Side-chain changes in an antibody Fv modelled against a NYN domain-containing protein

The target, a NYN domain-containing protein from Eubacteriales: MKTAILVDGGFYTRRAQKVFGDISAKDRATELVNYCKRHLNSHGENNDLYRIFYYDCPPTSKRIYHPFLQKQVEQIILISGDSDFVSAAKLARREGIDFILDPLGAPIKPDLFEHIDGLRTCDKAYTQNVTAIHKK

The starting Fv: VH: QVQLQQSGSELVRPGASVKLSCKASGYNLAYVTMHWVKQRPGQGLEWIGTIRPATGRIYYDEKFKNKATLTVDTSSSTAFMQLSSLTSEDSAVYFCTRIDLRRIPGQGFDYWGQGTLVTVSA VL: QAVVTQESALTTSPGETVTLTCRSSTGAITENNYPNWVQEKPDHFFTGLIGDKGVRLPGVPARFSGSLIGHKAALTITGAQTEDESVYFCALPGNRHWVFGGGTKLTVL

The two are predicted to dock like this:
């Protein structure tokens, strides 16, 4: 499937620093690219990368969903913590685009979880337990 | 106490349709994908398709996209599979199973229904 | 579509270690397409054993472990017990689908 990967840059950097330690910005960028490649081939899938969108400010539903993506991609993988992405997930569903979240082991709200097509992590260092979903 | 309770055996004629049910208890359907699997006598298992109850997203194996229709009723916590235009090739035991999406890593077919026997007889 | 191949039958004895294998016709089994392992006991009693990345599913005894050996997946039962006599299925994930192997009948004598 043709796939866009959307990255909350601040969230990724903070989680990766906590889990893997402090490294140069260049090395962190290389690590992120390799992590995105793992997403494309994870769970027996062989997906084609459309683009990696890197957000250096915290993204919202308004900032992450773009109408043109429905013409270019079949799947969105969002690497971000728990935020109000419900509207973006609903839009992706209406447009026939799979919406996958990777919270890097952070817990997420049930409201968001109920609107995503999958929850994914591509490194064991980002392990979360079976009760990762917050109570409302 | 996760449980998937399937509907009883079906004896049907060729050309008819049948709707199988899989009632979930002990968990919220919003946590999972529901999957359907076919087992013919003396043969292995065939994956039919999946439904994400929370979003309504459905995928079918190519062999079943014109045979099976997956639905869910969240108010009764029940998944359904309708099989249409039945032939003798559809005689099998049909299972529902689930994957808990909250398990990362370690997602898998953890709990299974008891199966529903469908017999297509002239 | 992939063909998933398993041994048709294996025999072991209580207390022994036995390894079941799973192979794909389309390529190597890796961490990226790690299979599920499922147990079928008599009268269609199915339970999950091993999930993604070799993680044991809920309630599965520690004697069951999943691993990768070369280009194959393996299910190892360390210290087999008589109740482990079952059929074991390997399920391989693909793009929006799953493929099951033919199953291995394990006899414990």
């Amino acid at each position: 499937m043709k796939t866009a990967i959307l990255v909350d840059g601040g969230f990724y950097t903070r989680r990766a620093q906590k889990v893997f330690g402090d490294i140069s910005a260049k090395d962190r960028a290389t690590e992120l690219v390799n992590y995105c490649k793992r997403h494309l081939n994870s769970h027996g899938e062989n997906n084609d990368l459309y683009r990696i969108f890197y957000y250096d400010c915290p993204p919202t539903s308004k900032r992450i969903y773009h109408p043109f993506l429905q013409k270019q991609v079949e799947q969105i993988i969002l690497i971000s913590g728990d935020s109000d992405f419900v509207s973006a997930a609903k839009l992706a569903r209406r447009e026939g685009i799979d919406f996958i979240l990777d919270p890097l082991g952070a817990p997420i709200k049930p409201d968001l979880f109920e609107h995503i097509d999958g929850l994914r992590t591509c490194d064991k260092a980002y392990t979360q337990n079976v009760t990762a979903i917050h109570k409302k | 106490q996760v449980q998937l309770q399937q509907s009883g055996s079906e004896l049907v004629r060729p050309g008819a349709s049948v709707k199988l049910s899989c009632k979930a208890s002990g968990y919220n359907l919003a946590y999972v994908t529901m999957h359907w699997v076919k087992q013919r006598p003396g043969q292995g298992l065939e994956w039919i398709g999946t439904i994400r109850p929370a979003t309504g997203r459905i995928y079918y194996d190519e062999k079943f996209k014109n045979k099976a229709t997956l639905t869910v009723d969240t108010s009764s916590s029940t998944a359904f599979m309708q099989l249409s235009s039945l032939t003798s090739e559809d005689s099998a035991v049909y299972f529902c199973t689930r994957i808990d999406l909250r398990r990362i890593p370690g997602q898998g077919f953890d709990y299974w229904g008891q199966g529903t026997l469908v017999t297509v007889s002239a | 579509q992939a063909v998933v191949t398993q041994e048709s039958a294996l025999t072991t004895s209580p207390g022994e270690t036995v390894t079941l294998t799973c192979r794909s016709s389309t390529g190597a089994i890796t961490e990226n397409n790690y299979p599920n392992w499922v147990q079928e006991k008599p009268d269609h009693f199915f339970t999950g054993l091993i999930g993604d990345k070799g993680v044991r599913l809920p309630g599965v005894p520690a004697r069951f472990s999943g691993s990768l050996i070369g280009h194959k997946a393996a299910l190892t039962i360390t210290g087999a017990q008589t109740e482990d006599e079952s059929v074991y299925f390997c399920a391989l994930p693909g793009n929006r689908h799953w493929v099951f192997g033919g199953g291995t009948k394990l006899t414990v004598l």

Binder residues carry the prefix H: (heavy chain) or L: (light chain), and target residues carry none, so H43 is a target histidine. Numbering is sequential along each chain. All structures are computed, and every effect on binding is a prediction from the modelled interface, not a measurement.

At the start, the heavy chain covers the target from F113 to T121 and reaches I97 and D98, a surface that combines an exposed aromatic ring, acidic side chains and accessible backbone. The light chain meets the loop around H43, G44 and E45. Each mutant is made from, and compared with, the working design, meaning the best design up to that point.

The first mutant has R to L at position H:57. This CDR-H2 arginine forms salt bridges with D98 and D117 and a hydrogen bond to the I97 backbone. Against the working design, the predicted binding outcome is a loss, and the mutation is dropped. Leucine still rests against both aspartates but offers neither charge nor a hydrogen-bond donor, which probably leaves them poorly compensated.

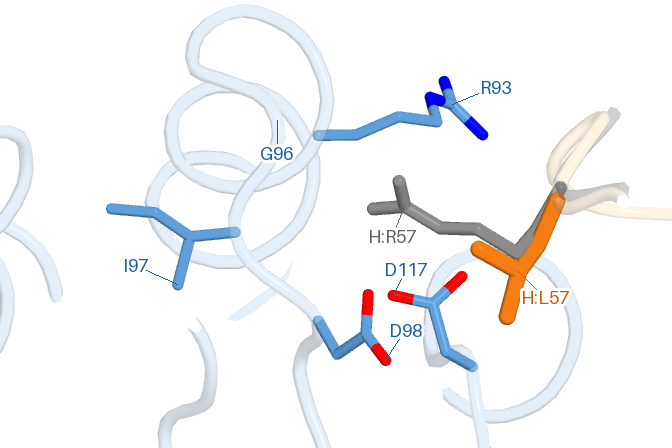
R to L at position H:57 beside target I97, D98 and D117, with the old side chain gray, the new one orange and target residues blue. Here and below, any dashes link polar atoms that lie close in one sampled model; the text counts only contacts that most of the models share.

The next mutation is I to S at position H:104, where the CDR-H3 isoleucine lies against L119, R120 and T121. Scored against the target, this mutant shows essentially no change in predicted affinity, and isoleucine is retained. Serine touches only L119. Elsewhere, L:R96 loses its salt bridge to D98 but gains a hydrogen bond to N47 and moves away from the like-charged R120. Either the isoleucine's bulk contributes little or these shifts offset its loss.

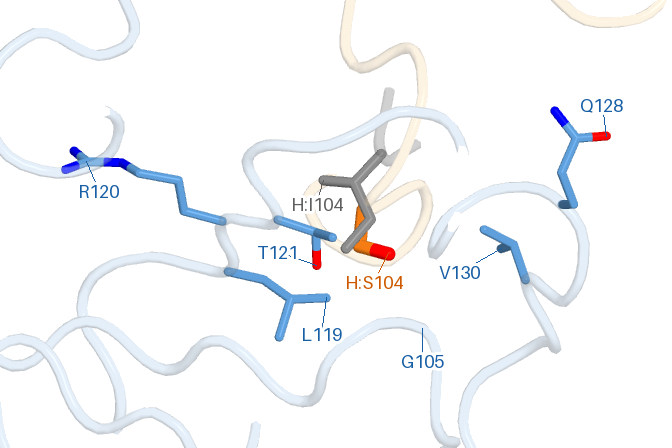
I to S at position H:104, with target L119, R120 and T121.

In CDR-L2, D to H at position L:52 replaces an aspartate that hydrogen-bonds to H43. This mutant is predicted to be a stronger binder and becomes the working design. The new histidine packs against H43, and L:N95 gains a hydrogen bond to N47. Ring contact may suit this spot better than a carboxylate does, although the gain could also come from the adjustment in CDR-L3.

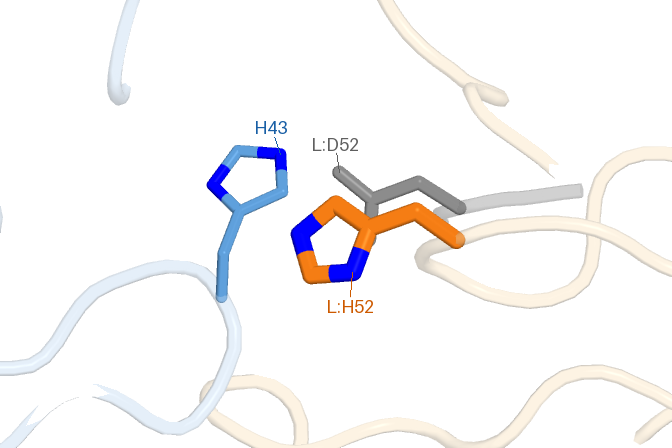
D to H at position L:52, with target H43.

The next mutant combines R to H at position H:52, A to N at position H:54 and N to Q at position L:95. The arginine hydrogen-bonds to the backbone of F113 and I116, the alanine touches E114, and the asparagine lies along E45 and N46, with hydrogen bonds to the N46 backbone and N47. Predicted binding goes down sharply, and the set is discarded. No reliable bound arrangement emerges. Histidine may be too short to replace the arginine's backbone bonds, but the three effects cannot be separated.

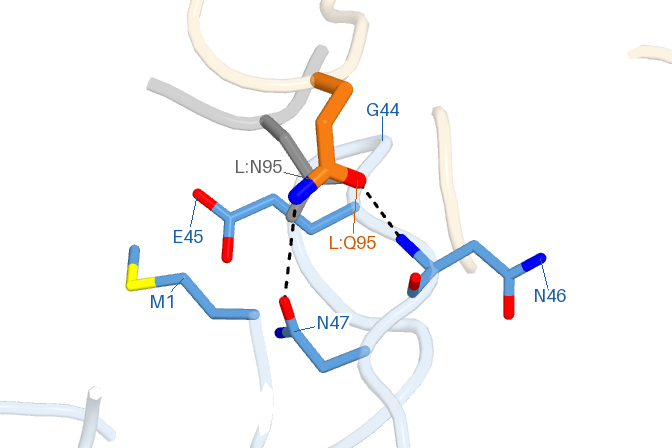
N to Q at position L:95, with target E45, N46 and N47.

In CDR-H1, Y to D at position H:31 replaces a ring that rests on F113 and I133. The modelled interface binds worse, so tyrosine stays. Aspartate touches F113 but not I133, and the bond from L:N95 to N47 disappears. A small charged group is probably a poor partner for these hydrophobic residues.

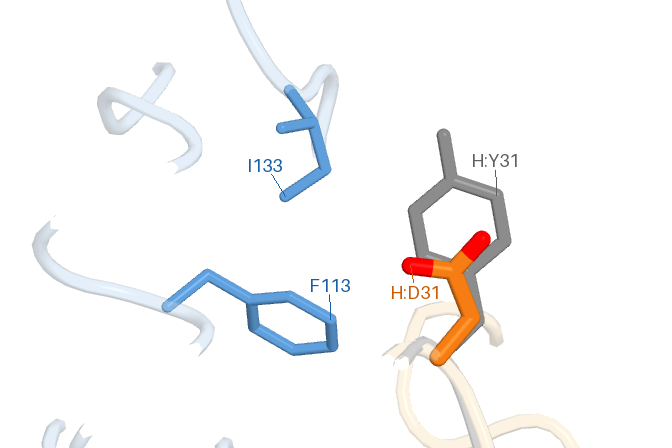
Y to D at position H:31, with target F113 and I133.

In CDR-L1, N to R at position L:33 changes a residue that only grazes G44. Relative to the working design, the computed outcome is a loss, and the mutation is not kept. Arginine packs against G44 without finding a charged partner, while H:I104 loses a contact with T127. These small changes do not clearly explain the result.

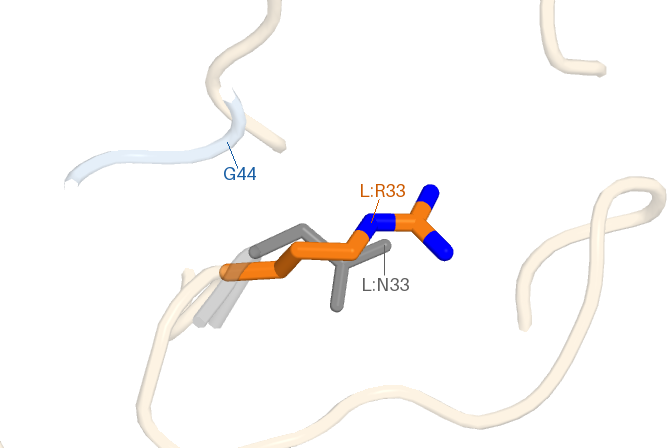
N to R at position L:33, with target G44.

A CDR-H2 mutant carries T to V at position H:55, R to V at position H:57 and Y to F at position H:59. The threonine lies along H115 to D117 and hydrogen-bonds to D117, the arginine pairs with D98 and D117, and the tyrosine hydrogen-bonds to D98. The mutant shows a large loss in predicted affinity and is set aside. Its placement on the target is uncertain. Together the mutations strip this loop of polar partners for the two aspartates, a plausible cause, though their individual shares are unknown.

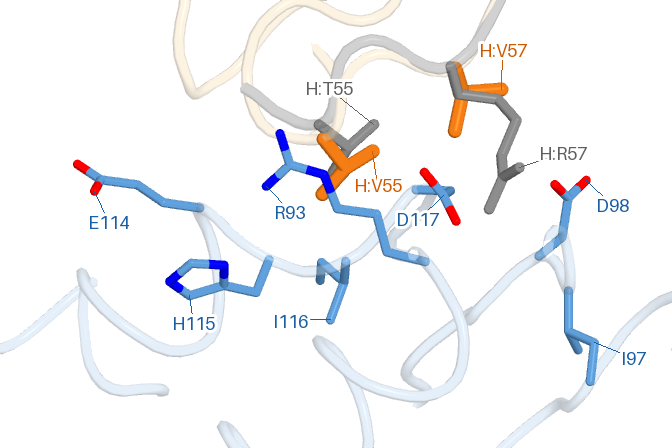
T to V at position H:55 and R to V at position H:57, with the mutant laid onto the earlier design's pose near target D98, H115 and D117.

The next mutation is R to G at position H:57, where the arginine touches G96 as well as bonding to I97, D98 and D117. The mutant is predicted to be a far weaker binder, and arginine remains. The model cannot place the complex with confidence. Glycine gives up even the packing that leucine preserved and may loosen the loop, which would explain the steeper decline.

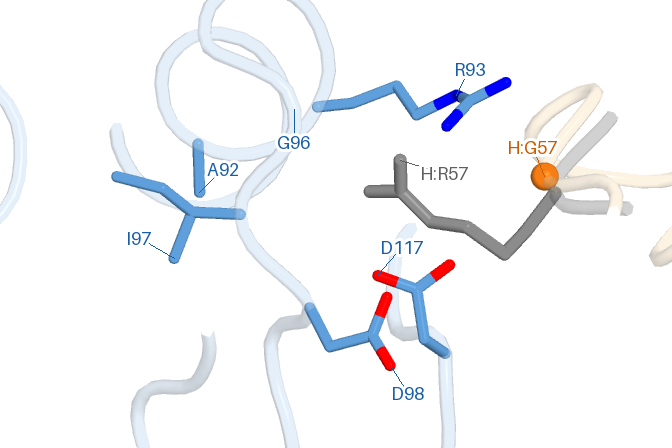
R to G at position H:57, with target G96, I97, D98 and D117.

Another mutant joins Y to L at position H:31, I to P at position H:104 and Q to Y at position H:107. The original residues respectively cover F113 and I133, lie against L119, R120 and T127, and hydrogen-bond to the L119 backbone. Computed binding falls steeply, and none of the three is carried forward. There is no dependable model of the new contacts. Proline could distort CDR-H3, and losing the ring at H:31 or the amide at H:107 could also contribute.

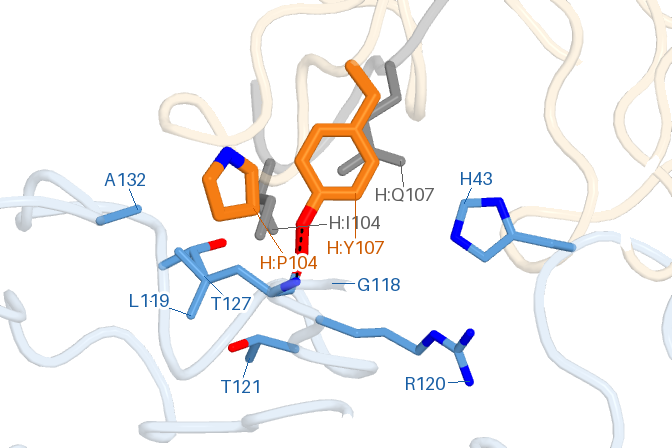
I to P at position H:104 and Q to Y at position H:107, with target L119, R120, T121 and T127.

The following mutant has Y to R at position H:31, T to S at position H:55 and R to L at position H:57. These positions supply the packing on F113 and I133, a hydrogen bond to D117, and the salt bridges to D98 and D117. The interface is predicted to bind much worse, leaving the working design unchanged. No convincing binding mode is found. Leucine at H:57 caused a smaller loss alone in the starting design, so the other mutations probably add to the damage.

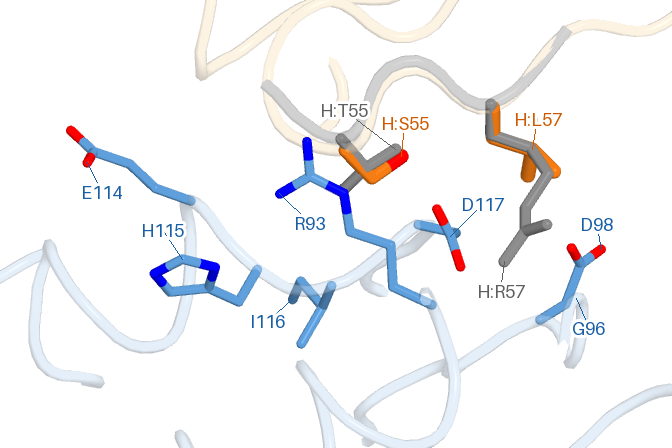
R to L at position H:57 and T to S at position H:55, with the mutant laid onto the earlier design's pose near target D98, H115 and D117.

In CDR-L3, P to W at position L:93 replaces a proline that sits against H43 and G44. Compared with the working design, the predicted outcome is a large loss, and proline is kept. The Fv no longer has a well-defined position on the target. Tryptophan may be too bulky here, or the loop may need proline to hold its shape.

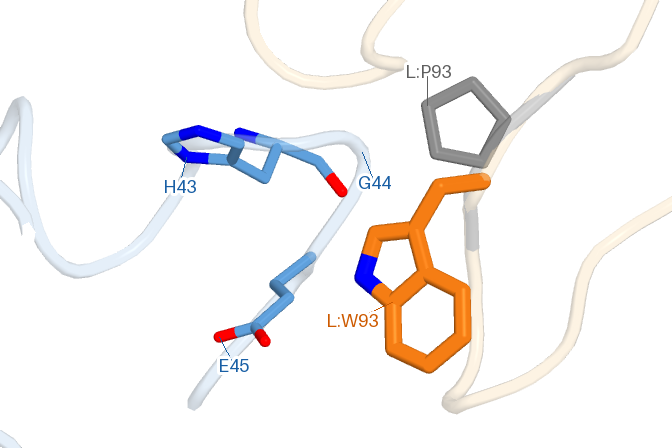
P to W at position L:93, with the mutant laid onto the earlier design's pose near target H43, G44 and E45.

The next mutant combines A to K at position H:30, N to E at position L:32 and K to M at position L:53. The alanine touches E114, the asparagine makes backbone-to-backbone hydrogen bonds with H43 and G44, and the lysine has no consistent target contact in the working design. The result is a gain in predicted affinity, and all three enter the working design. Methionine packs against D123 and K124, with a backbone hydrogen bond to K124, while glutamate keeps the backbone bonds. The new H:K30 sits near the like-charged R93, and several contacts lapse, including the bond from H:T55 to D117. Exchanging a positive charge beside K124 for neutral packing could explain the gain, but no mutant isolates it.

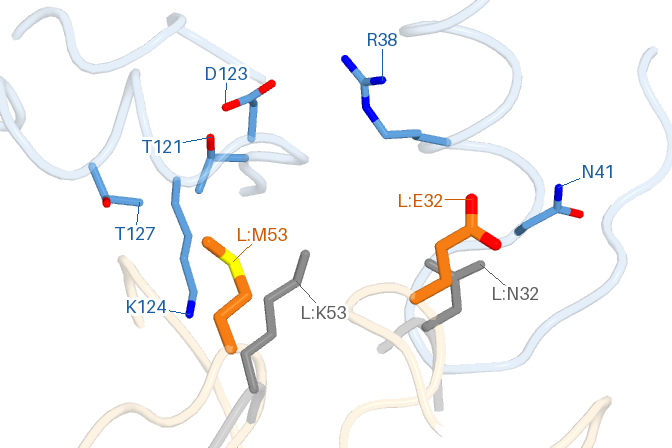
N to E at position L:32 and K to M at position L:53, with target R38, N41, D123 and K124.

Back in CDR-H2, T to I at position H:55 changes a threonine that now touches only G96. This mutant is expected to be a stronger binder and becomes the working design. Isoleucine packs against R93, H115 and D117. With the threonine's hydrogen bond already gone, a larger nonpolar side chain probably fills the space at little cost. The earlier valine and serine came with loss of H:R57, so they say little about this position alone.

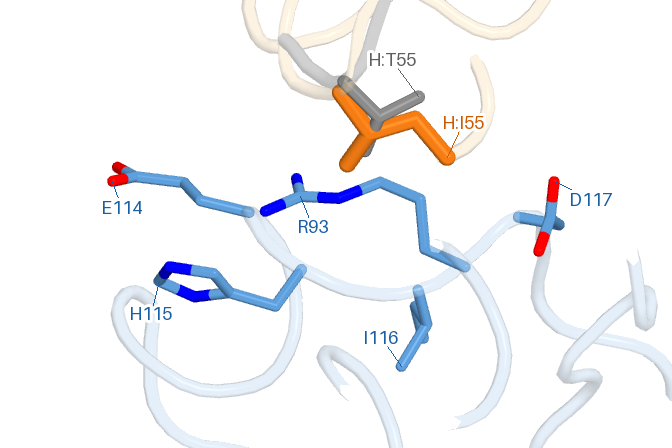
T to I at position H:55, with the old binder laid onto the new pose near target R93, H115 and D117.

In the same region, Y to E at position H:59 replaces a tyrosine that packs against D98 and hydrogen-bonds to it. Predicted binding drops sharply, and tyrosine stays. Glutamate makes no lasting contact, H:R57 loses its bond to the I97 backbone, and H:A54 and L:R96 lose their packing on E114 and M1. Repulsion from D98, together with loss of the ring and its hydroxyl, probably unsettles the surrounding interface.

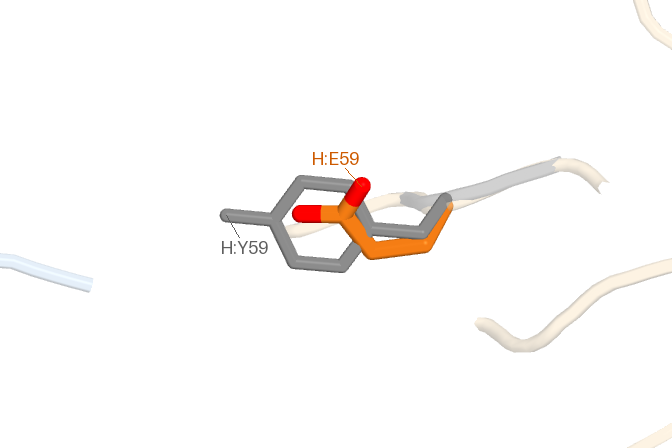
Y to E at position H:59, with the old binder laid onto the new pose and no target residue close enough to be drawn.

The best design overall carries H:K30, H:I55, L:E32, L:H52 and L:M53. It has a confidently modelled interface and is predicted to bind far better than the starting Fv.

Its sequence: VH: QVQLQQSGSELVRPGASVKLSCKASGYNLKYVTMHWVKQRPGQGLEWIGTIRPAIGRIYYDEKFKNKATLTVDTSSSTAFMQLSSLTSEDSAVYFCTRIDLRRIPGQGFDYWGQGTLVTVSA VL: QAVVTQESALTTSPGETVTLTCRSSTGAITEENYPNWVQEKPDHFFTGLIGHMGVRLPGVPARFSGSLIGHKAALTITGAQTEDESVYFCALPGNRHWVFGGGTKLTVL

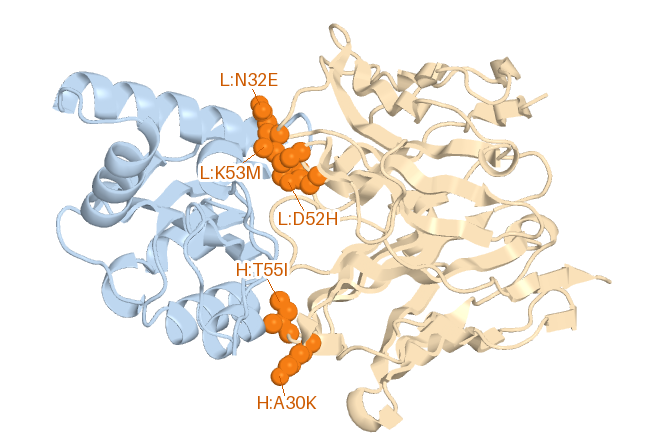
The final complex, with the target pale blue, the binder pale orange and side chains that differ from the start as orange spheres.

Some contacts differ in this final model. H:K30 forms a salt bridge with E114, and L:E32 forms one with R38 and hydrogen-bonds to N41. L:H52 no longer makes a steady contact, so its packing on H43 may not be the lasting reason for its benefit.

The predictions favor a binder that meets D98 and D117 with a long positive side chain at H:57 and a tyrosine donor at H:59, alongside a nonpolar isoleucine at H:55 against R93 and H115. They favor an aromatic ring at H:31 over F113, a compact proline at L:93 by H43 and G44, and histidine over aspartate at L:52. Lysine at H:30, glutamate at L:32 and methionine at L:53 are supported only as a group. The backbone bonds made by H:R52 and H:Q107 persist and appear worth keeping, though neither residue is changed alone, while H:104 tolerates serine. The changes to avoid are removal of the charge at H:57, acids facing D98 or F113, and bulky replacements at L:33 or L:93 beside the H43–G44 loop.